Researcher: How can a binder cover a site where greasy side chains lie among charged and polar groups, which give up their water only at a cost? The target is a lasso peptide biosynthesis PqqD family chaperone from Micromonosporaceae. The binder is a nanobody, numbered sequentially rather than by an antibody scheme.

Target sequence: MTLRLHDDIVLNETEYGAVLLNQRRGTYWQLNPTGTAIIKAMLENDDVEATAKVLAERFDVDFERACQDVRSLVAEMQAAGAFR

Starting nanobody: QVQLQESGGGLVQAGGSLRLSCAASGSSISNYRMGWYRQAPGKEREQVAGISSGGSIYYADSVKGRFTISRDNDTVYLQMNSLKPEDTAVYYCAAERKRISPFILAAAYWGQGTQVTVSS

Predicted complex (target, then binder):
């Protein structure tokens, strides 16, 4: 099952990251470039390890730390109601 | 997830008072900047009051001296005194926090709103 945004939520890319906006409730999350890369990759492939590899290469971070960051951000956004 | 619910709105005569409450659930708002906003029909939503997590307070010029914002744990209040017909609007509570994590720079949550109507 592919990770998908909640029906009310849109992702709007910005020059320096992205904003996820719940259009019905008005809530939003402003992401930095790293967080944006994580969420976009997870929405495309729902693959923690593949996402973490890209993150580690792009942002010069340890792979195991990147896996933890990917899981943590997705879990936080899921608890906040961002995904189906 | 922070959920906000306003209460305390209603109909009041000019010169009267109302106390709005904003109850937070789901997560604590102790580290959030809280604000009260209002929107009259056909107008843009405007911030009328705010209170930072550190206690710094903001008031719009139009309500300064008449409105008082305060917070108590997971509830935020707006005491509205000397109400005028031009204060008629839907009042919204909002919570904003910055630097939530290494990846989330800011988030904001809004309540559903409570109607305040001030009759002349």
């Amino acid at each position: 099952m592919t990770l998908r945004l909640h029906d009310d939520i849109v992702l709007n890319e910005t020059e320096y990251g992205a904003v996820l906006l719940n259009q019905r409730r008005g809530t939003y999350w402003q992401l930095n470039p790293t967080g944006t890369a994580i969420i976009k990759a997870m929405l495309e492939n729902d693959d923690v390890e593949a996402t973490a590899k890209v993150l580690a290469e792009r942002f010069d971070v340890d792979f195991e730390r990147a896996c933890q960051d990917v899981r943590s951000l997705v879990a936080e956004m899921q608890a906040a109601g961002a995904f189906r | 997830q922070v959920q906000l619910q306003e209460s305390g709105g209603g109909l009041v005569q000019a010169g009267g008072s109302l106390r709005l409450s904003c109850a937070a659930s789901g997560s604590s708002i102790s580290n959030y900047r809280m604000g009260w906003y209002r929107q009259a029909p056909g107008k843009e939503r405007e911030q009328v009051a705010g209170i930072s997590s550190g206690g710094s307070i903001y008031y719009a010029d139009s309500v300064k001296g008449r409105f008082t914002i305060s917070r108590d744990n997971d509830t935020v209040y707006l005491q509205m005194n000397s109400l005028k017909p031009e204060d008629t609007a839907v009042y919204y509570c909002a919570a904003e926090r910055k630097r939530i994590s290494p990846f989330i720079l800011a988030a904001a949550y809004w309540g559903q709103g409570t109607q305040v109507t001030v009759s002349s």

Modeller: Every structure and binding change here is a computed prediction, not an observation. Each design is compared with the parent sequence, the best one so far. The starting nanobody has no reliably predicted position on the target.

Researcher: How should I104→G, in the binder's CDR3 loop, rank against the parent sequence?

Modeller: Below it, by prediction. Glycine removes a hydrophobic side chain and loosens the backbone, but neither design is placed firmly enough for contacts to explain the loss.

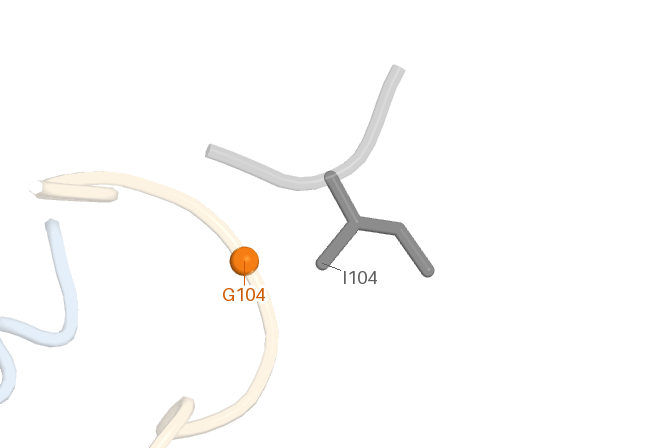
Binder replacement I104→G, with the old binder laid onto the new pose, has the old side chain in gray and the new in orange; target residues, blue in close-ups, are too distant to appear. These views use one predicted model apiece and draw its polar contacts as dashes; some don't hold up in repeat predictions, and the text doesn't count them.

Researcher: My colleague thinks P102→Y, F103→K and Y109→N together weaken binding. Is that true?

Modeller: The prediction agrees. These replacements change CDR3's stiffness, charge and aromatic pattern at once. With the binding geometry still uncertain, none can be singled out.

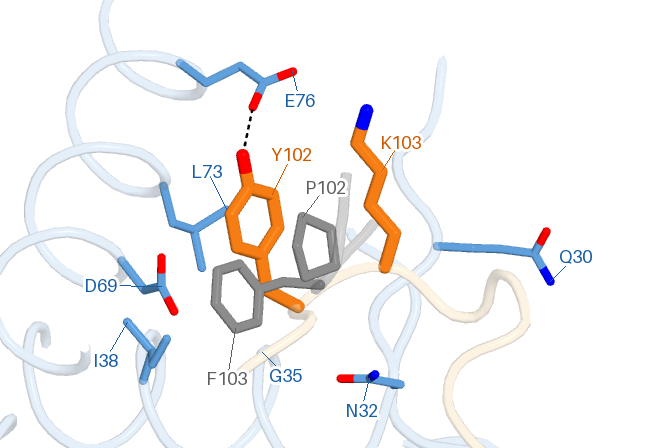
Binder replacements F103→K and P102→Y with target Q30, N32, G35, I38, D69, L73 and E76.

Researcher: Does the L105→I design bind less or more avidly than the parent sequence?

Modeller: More avidly, as modelled, so it becomes the parent sequence. A defined complex emerges, with binder I105 resting against target Q30 and their backbones hydrogen bonded. Isoleucine branches close to the backbone and favors extended conformations, which may help CDR3 pair with this target strand.

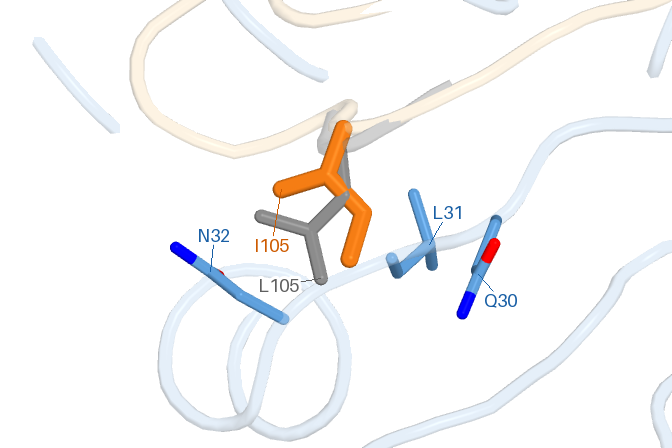
Binder replacement L105→I with target Q30, L31 and N32.

Researcher: Where does a design with I100→K, P102→L and Y109→M rank?

Modeller: Below the parent sequence in predicted binding. Beforehand, binder I100 grazes target E76, binder P102 makes a backbone hydrogen bond to target N32, and binder Y109 lies against target T27 and W29, hydrogen bonding to the latter. Afterward there is no dependable placement, and any of the replacements could be responsible.

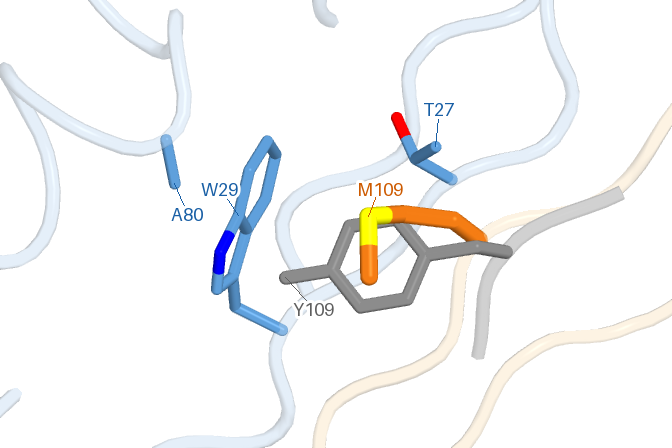
Binder replacement Y109→M with target T27, W29 and A80.

Researcher: Does Y109→V alone bind more poorly, as my colleague suspects?

Modeller: Yes, it is predicted to, and the pose becomes uncertain. Valine has neither tyrosine's ring nor its hydroxyl, so this parent sequence may depend on the packing and hydrogen bond at target W29.

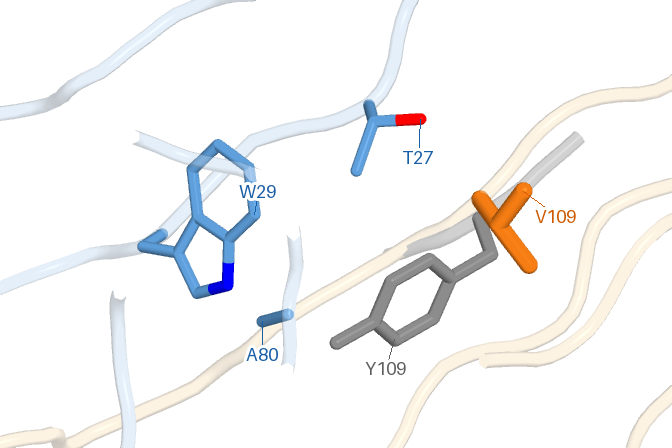
Binder replacement Y109→V with target T27, W29 and A80.

Researcher: Is binding less or more avid with I104→V?

Modeller: More avid in the prediction, and the replacement is carried forward. Binder I104 touches target W29, L31, L73, E76 and M77, whereas valine keeps only W29. Binder F103 also loses its contact with target I38. Those losses do not explain the gain, though a slightly smaller branched side chain may sit more easily between strand and helix.

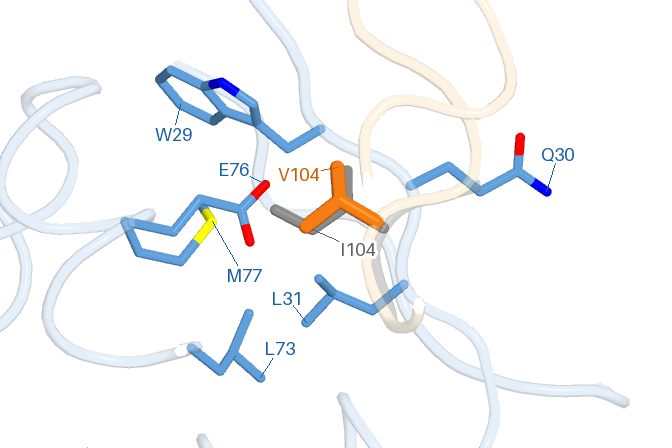
Binder replacement I104→V with target W29, Q30, L31, L73, E76 and M77.

Researcher: How does Y109→V rank against this new parent sequence?

Modeller: Far below it, as computed. The binder's tyrosine still covers target T27 and W29 and hydrogen bonds to W29, while the valine design has no settled position. That support appears to matter in this background too.

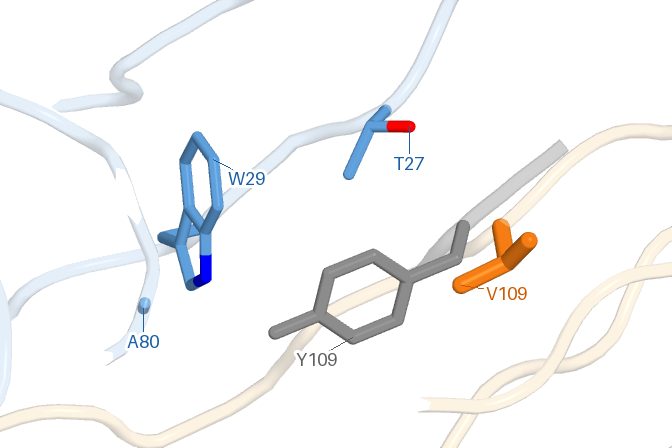
Binder replacement Y109→V with target T27, W29 and A80.

Researcher: My colleague expects poorer binding from P102→E. Do you agree?

Modeller: No, predicted binding is comparable, and proline stays. Either residue makes the backbone hydrogen bond to target N32. Glutamate adds a salt bridge with target R65 but also approaches the negative target D69, so attraction and repulsion may cancel.

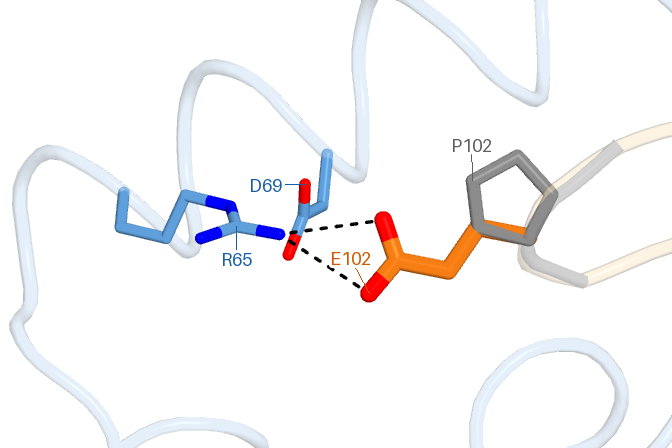
Binder replacement P102→E with target R65 and D69.

Researcher: Do I100→L, S101→R and Y109→N together make binding less or more avid?

Modeller: Much less avid, the prediction says. In the parent sequence, binder I100 brushes target E76, binder S101 hydrogen bonds to it, and binder Y109 meets target T27 and W29. The new design cannot be placed reliably, and the three effects cannot be separated.

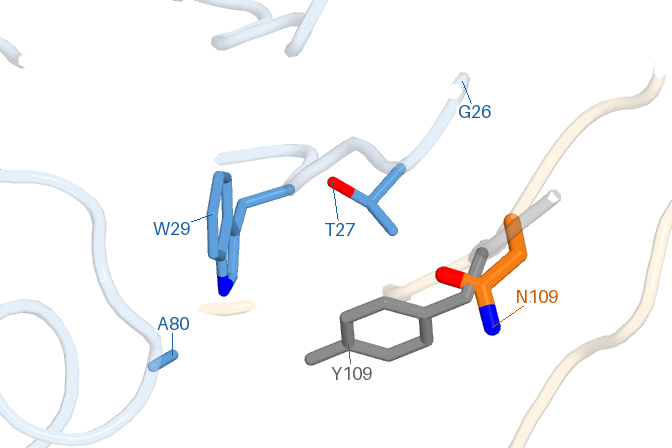
Binder replacement Y109→N with target G26, T27, W29 and A80.

Researcher: Where should A108→L stand relative to the parent sequence?

Modeller: Above it in predicted binding, so leucine is kept. Both residues lie against target Y28 and share a backbone hydrogen bond with it. The partners are unchanged, but leucine plausibly buries more of that aromatic surface.

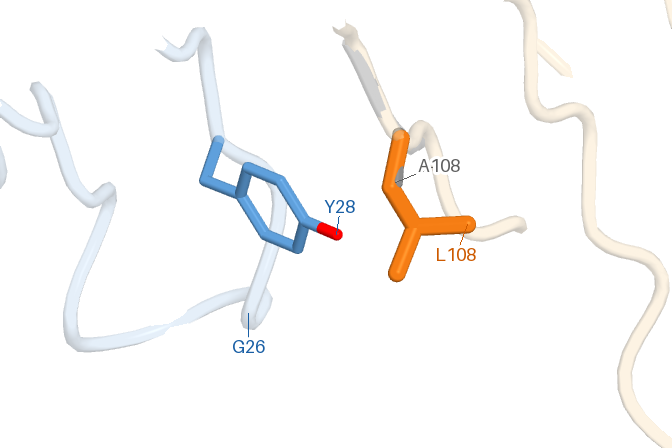
Binder replacement A108→L with target G26 and Y28.

Researcher: Is my colleague correct that V104→G weakens binding?

Modeller: Yes, and the predicted loss is large. Binder V104 rests on target W29, while glycine leaves the complex ill defined. Since valine beats isoleucine and glycine trails both, the position seems to suit a compact hydrophobic side chain.

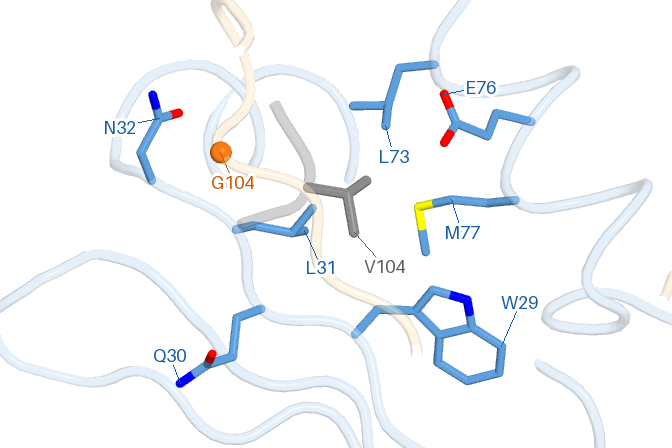
Binder replacement V104→G with target W29, Q30, L31, N32, L73, E76 and M77.

Researcher: Does a design with Y58→N, I100→V and Y109→V bind less or more avidly?

Modeller: More avidly, as modelled, and all three enter the parent sequence. Binder position 58, in CDR2, has no persistent target contact either way, and position 100 still only grazes target E76. Binder V109 keeps target T27 but gives up W29, while binder W110 gains a backbone hydrogen bond to target T27. Y109→V alone loses in earlier backgrounds, so its companions or the neighboring binder L108 may alter its effect. No single replacement can take the credit.

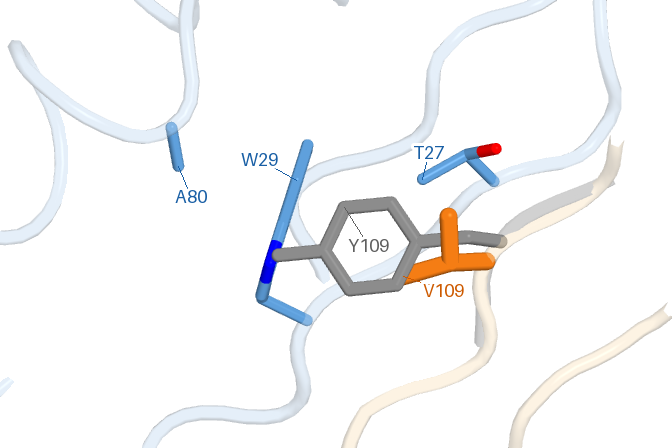
Binder replacement Y109→V with target T27, W29 and A80.

Researcher: How should the combination of S101→R, A106→T and L108→D rank?

Modeller: Far below the parent sequence, by prediction, with no trustworthy pose. Binder S101 hydrogen bonds to target E76 beforehand, and binder A106 and L108 pair with the backbones of target Q30 and Y28. Aspartate may be a poor cover for that aromatic ring, but its effect is not isolated.

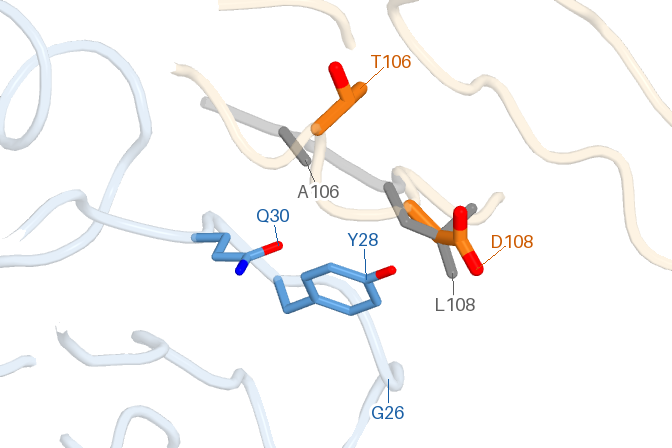
Binder replacements L108→D and A106→T, laid onto the earlier design's pose, with target G26, Y28 and Q30.

Researcher: Is it true, as my colleague thinks, that V100→I, S101→R and A106→E give poorer binding?

Modeller: Yes, far poorer as computed. The old residues touch target E76 and bond to the backbone of target Q30, whereas the new design has no clear placement. Arginine might seem a natural partner for target E76, yet each design carrying S101→R falls sharply, always with other replacements present.

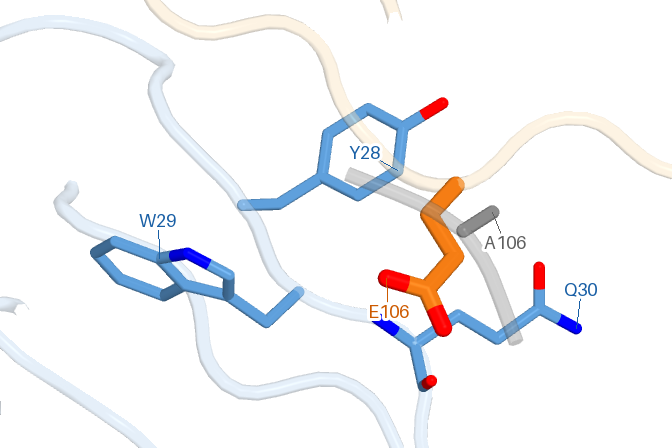
Binder replacement A106→E, laid onto the earlier design's pose, with target Y28, W29 and Q30.

Researcher: Is S101→L by itself less or more avid?

Modeller: Much less avid in the prediction, and the binding geometry becomes uncertain. Leucine is bulkier and lacks the hydroxyl that serine can offer target E76. This suggests that a small hydrogen bond donor matters here.

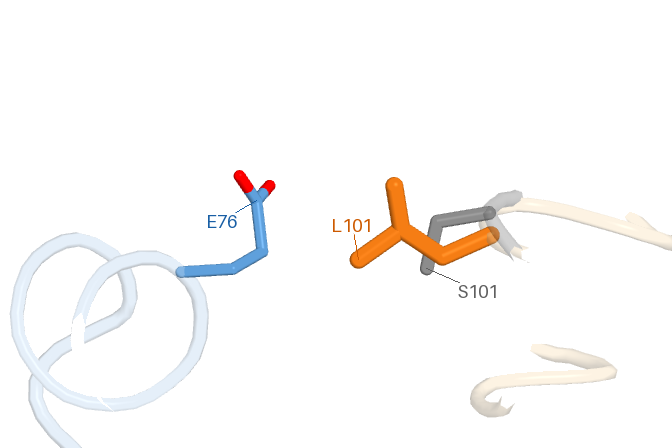
Binder replacement S101→L with target E76.

Researcher: Where does I105→Y rank against the parent sequence?

Modeller: Level with it in predicted binding, so isoleucine stays. Tyrosine preserves the packing and backbone bond at target Q30 and also reaches target Y16, L31 and N32. Binder A106 gains packing against target Q30 too. The extra contacts bring no clear benefit, perhaps because ordering and desolvating the larger side chain offsets them.

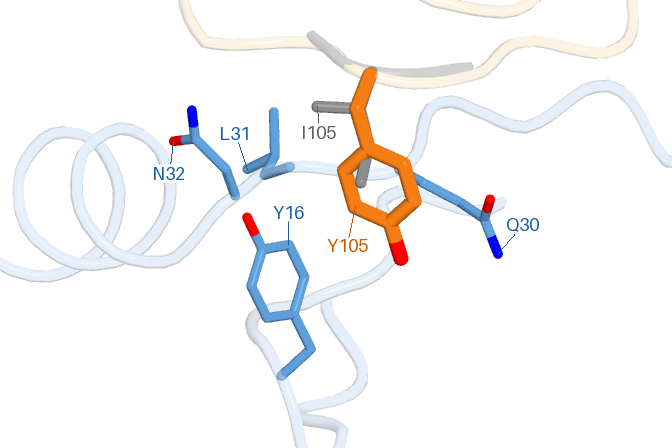
Binder replacement I105→Y with target Y16, Q30, L31 and N32.

Researcher: My colleague believes F103→T binds more poorly. Does it?

Modeller: It is expected to. The backbone hydrogen bond with target N32 survives, as do contacts with target T34 and G35. Threonine falls short of target I38, D69 and L73, however, which suggests that phenylalanine's reach across the helices contributes to binding.

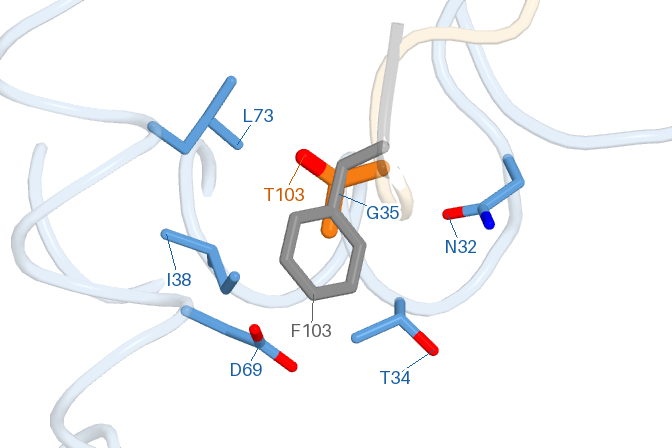
Binder replacement F103→T with target N32, T34, G35, I38, D69 and L73.

Researcher: Does A106→E alone bind less or more avidly?

Modeller: Less avidly, as modelled, so alanine stays. Glutamate retains the backbone bond with target Q30 and adds packing and a hydrogen bond at target Y28. The contacts do not explain the loss, although partly burying a charge may cost more than they return.

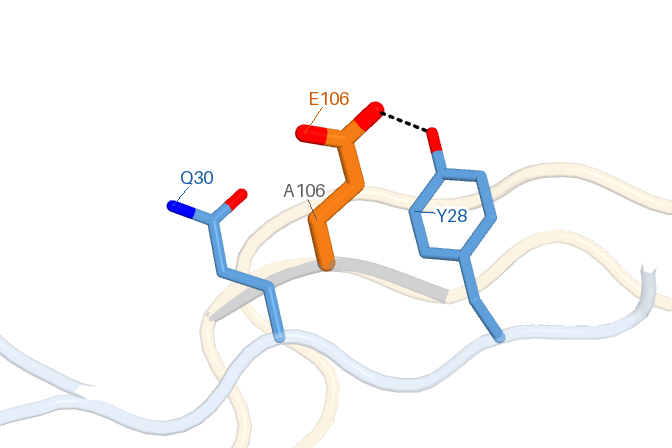
Binder replacement A106→E with target Y28 and Q30.

Researcher: Which design is best overall?

Modeller: The one carrying Y58→N, I100→V, I104→V, L105→I, A108→L and Y109→V. It is predicted to bind far better than the starting nanobody, with a confidently modelled interface.

Final sequence: QVQLQESGGGLVQAGGSLRLSCAASGSSISNYRMGWYRQAPGKEREQVAGISSGGSINYADSVKGRFTISRDNDTVYLQMNSLKPEDTAVYYCAAERKRVSPFVIAALVWGQGTQVTVSS

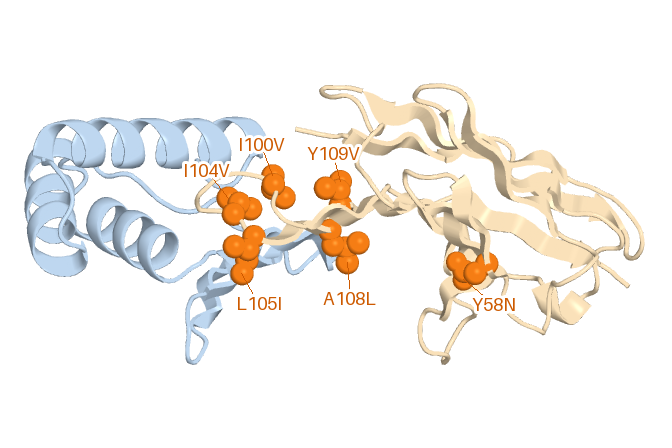
The whole final complex, with the target pale blue, the binder pale orange and side chains that differ from the start as orange spheres.

Researcher: What does this target want from a binder?

Modeller: The predictions favor an extended CDR3 paired with the target's backbone: binder F103 with target N32, binder I105 and A106 with target Q30, and binder L108 with target Y28. The framework extends the interface, with binder W110 hydrogen bonding to target R25, G26 and T27, and binder Q1 and Q112 resting on target A80 and R25, respectively.

Along the binder's loop, they favor a small donor such as serine at 101 for target E76, a large hydrophobic ring at 103 for the helices, and a compact valine at 104 for target W29. Isoleucine or tyrosine serves at 105, alanine at 106, and leucine at 108 against target Y28. Position 109 depends on context, with valine succeeding only alongside other replacements.

They disfavor glycine at 104, bulk at 101, shrinking 103 to threonine and a negative charge at 106. They also give no reason to add contacts for their own sake, since a new salt bridge or a broader footprint can leave predicted binding unchanged.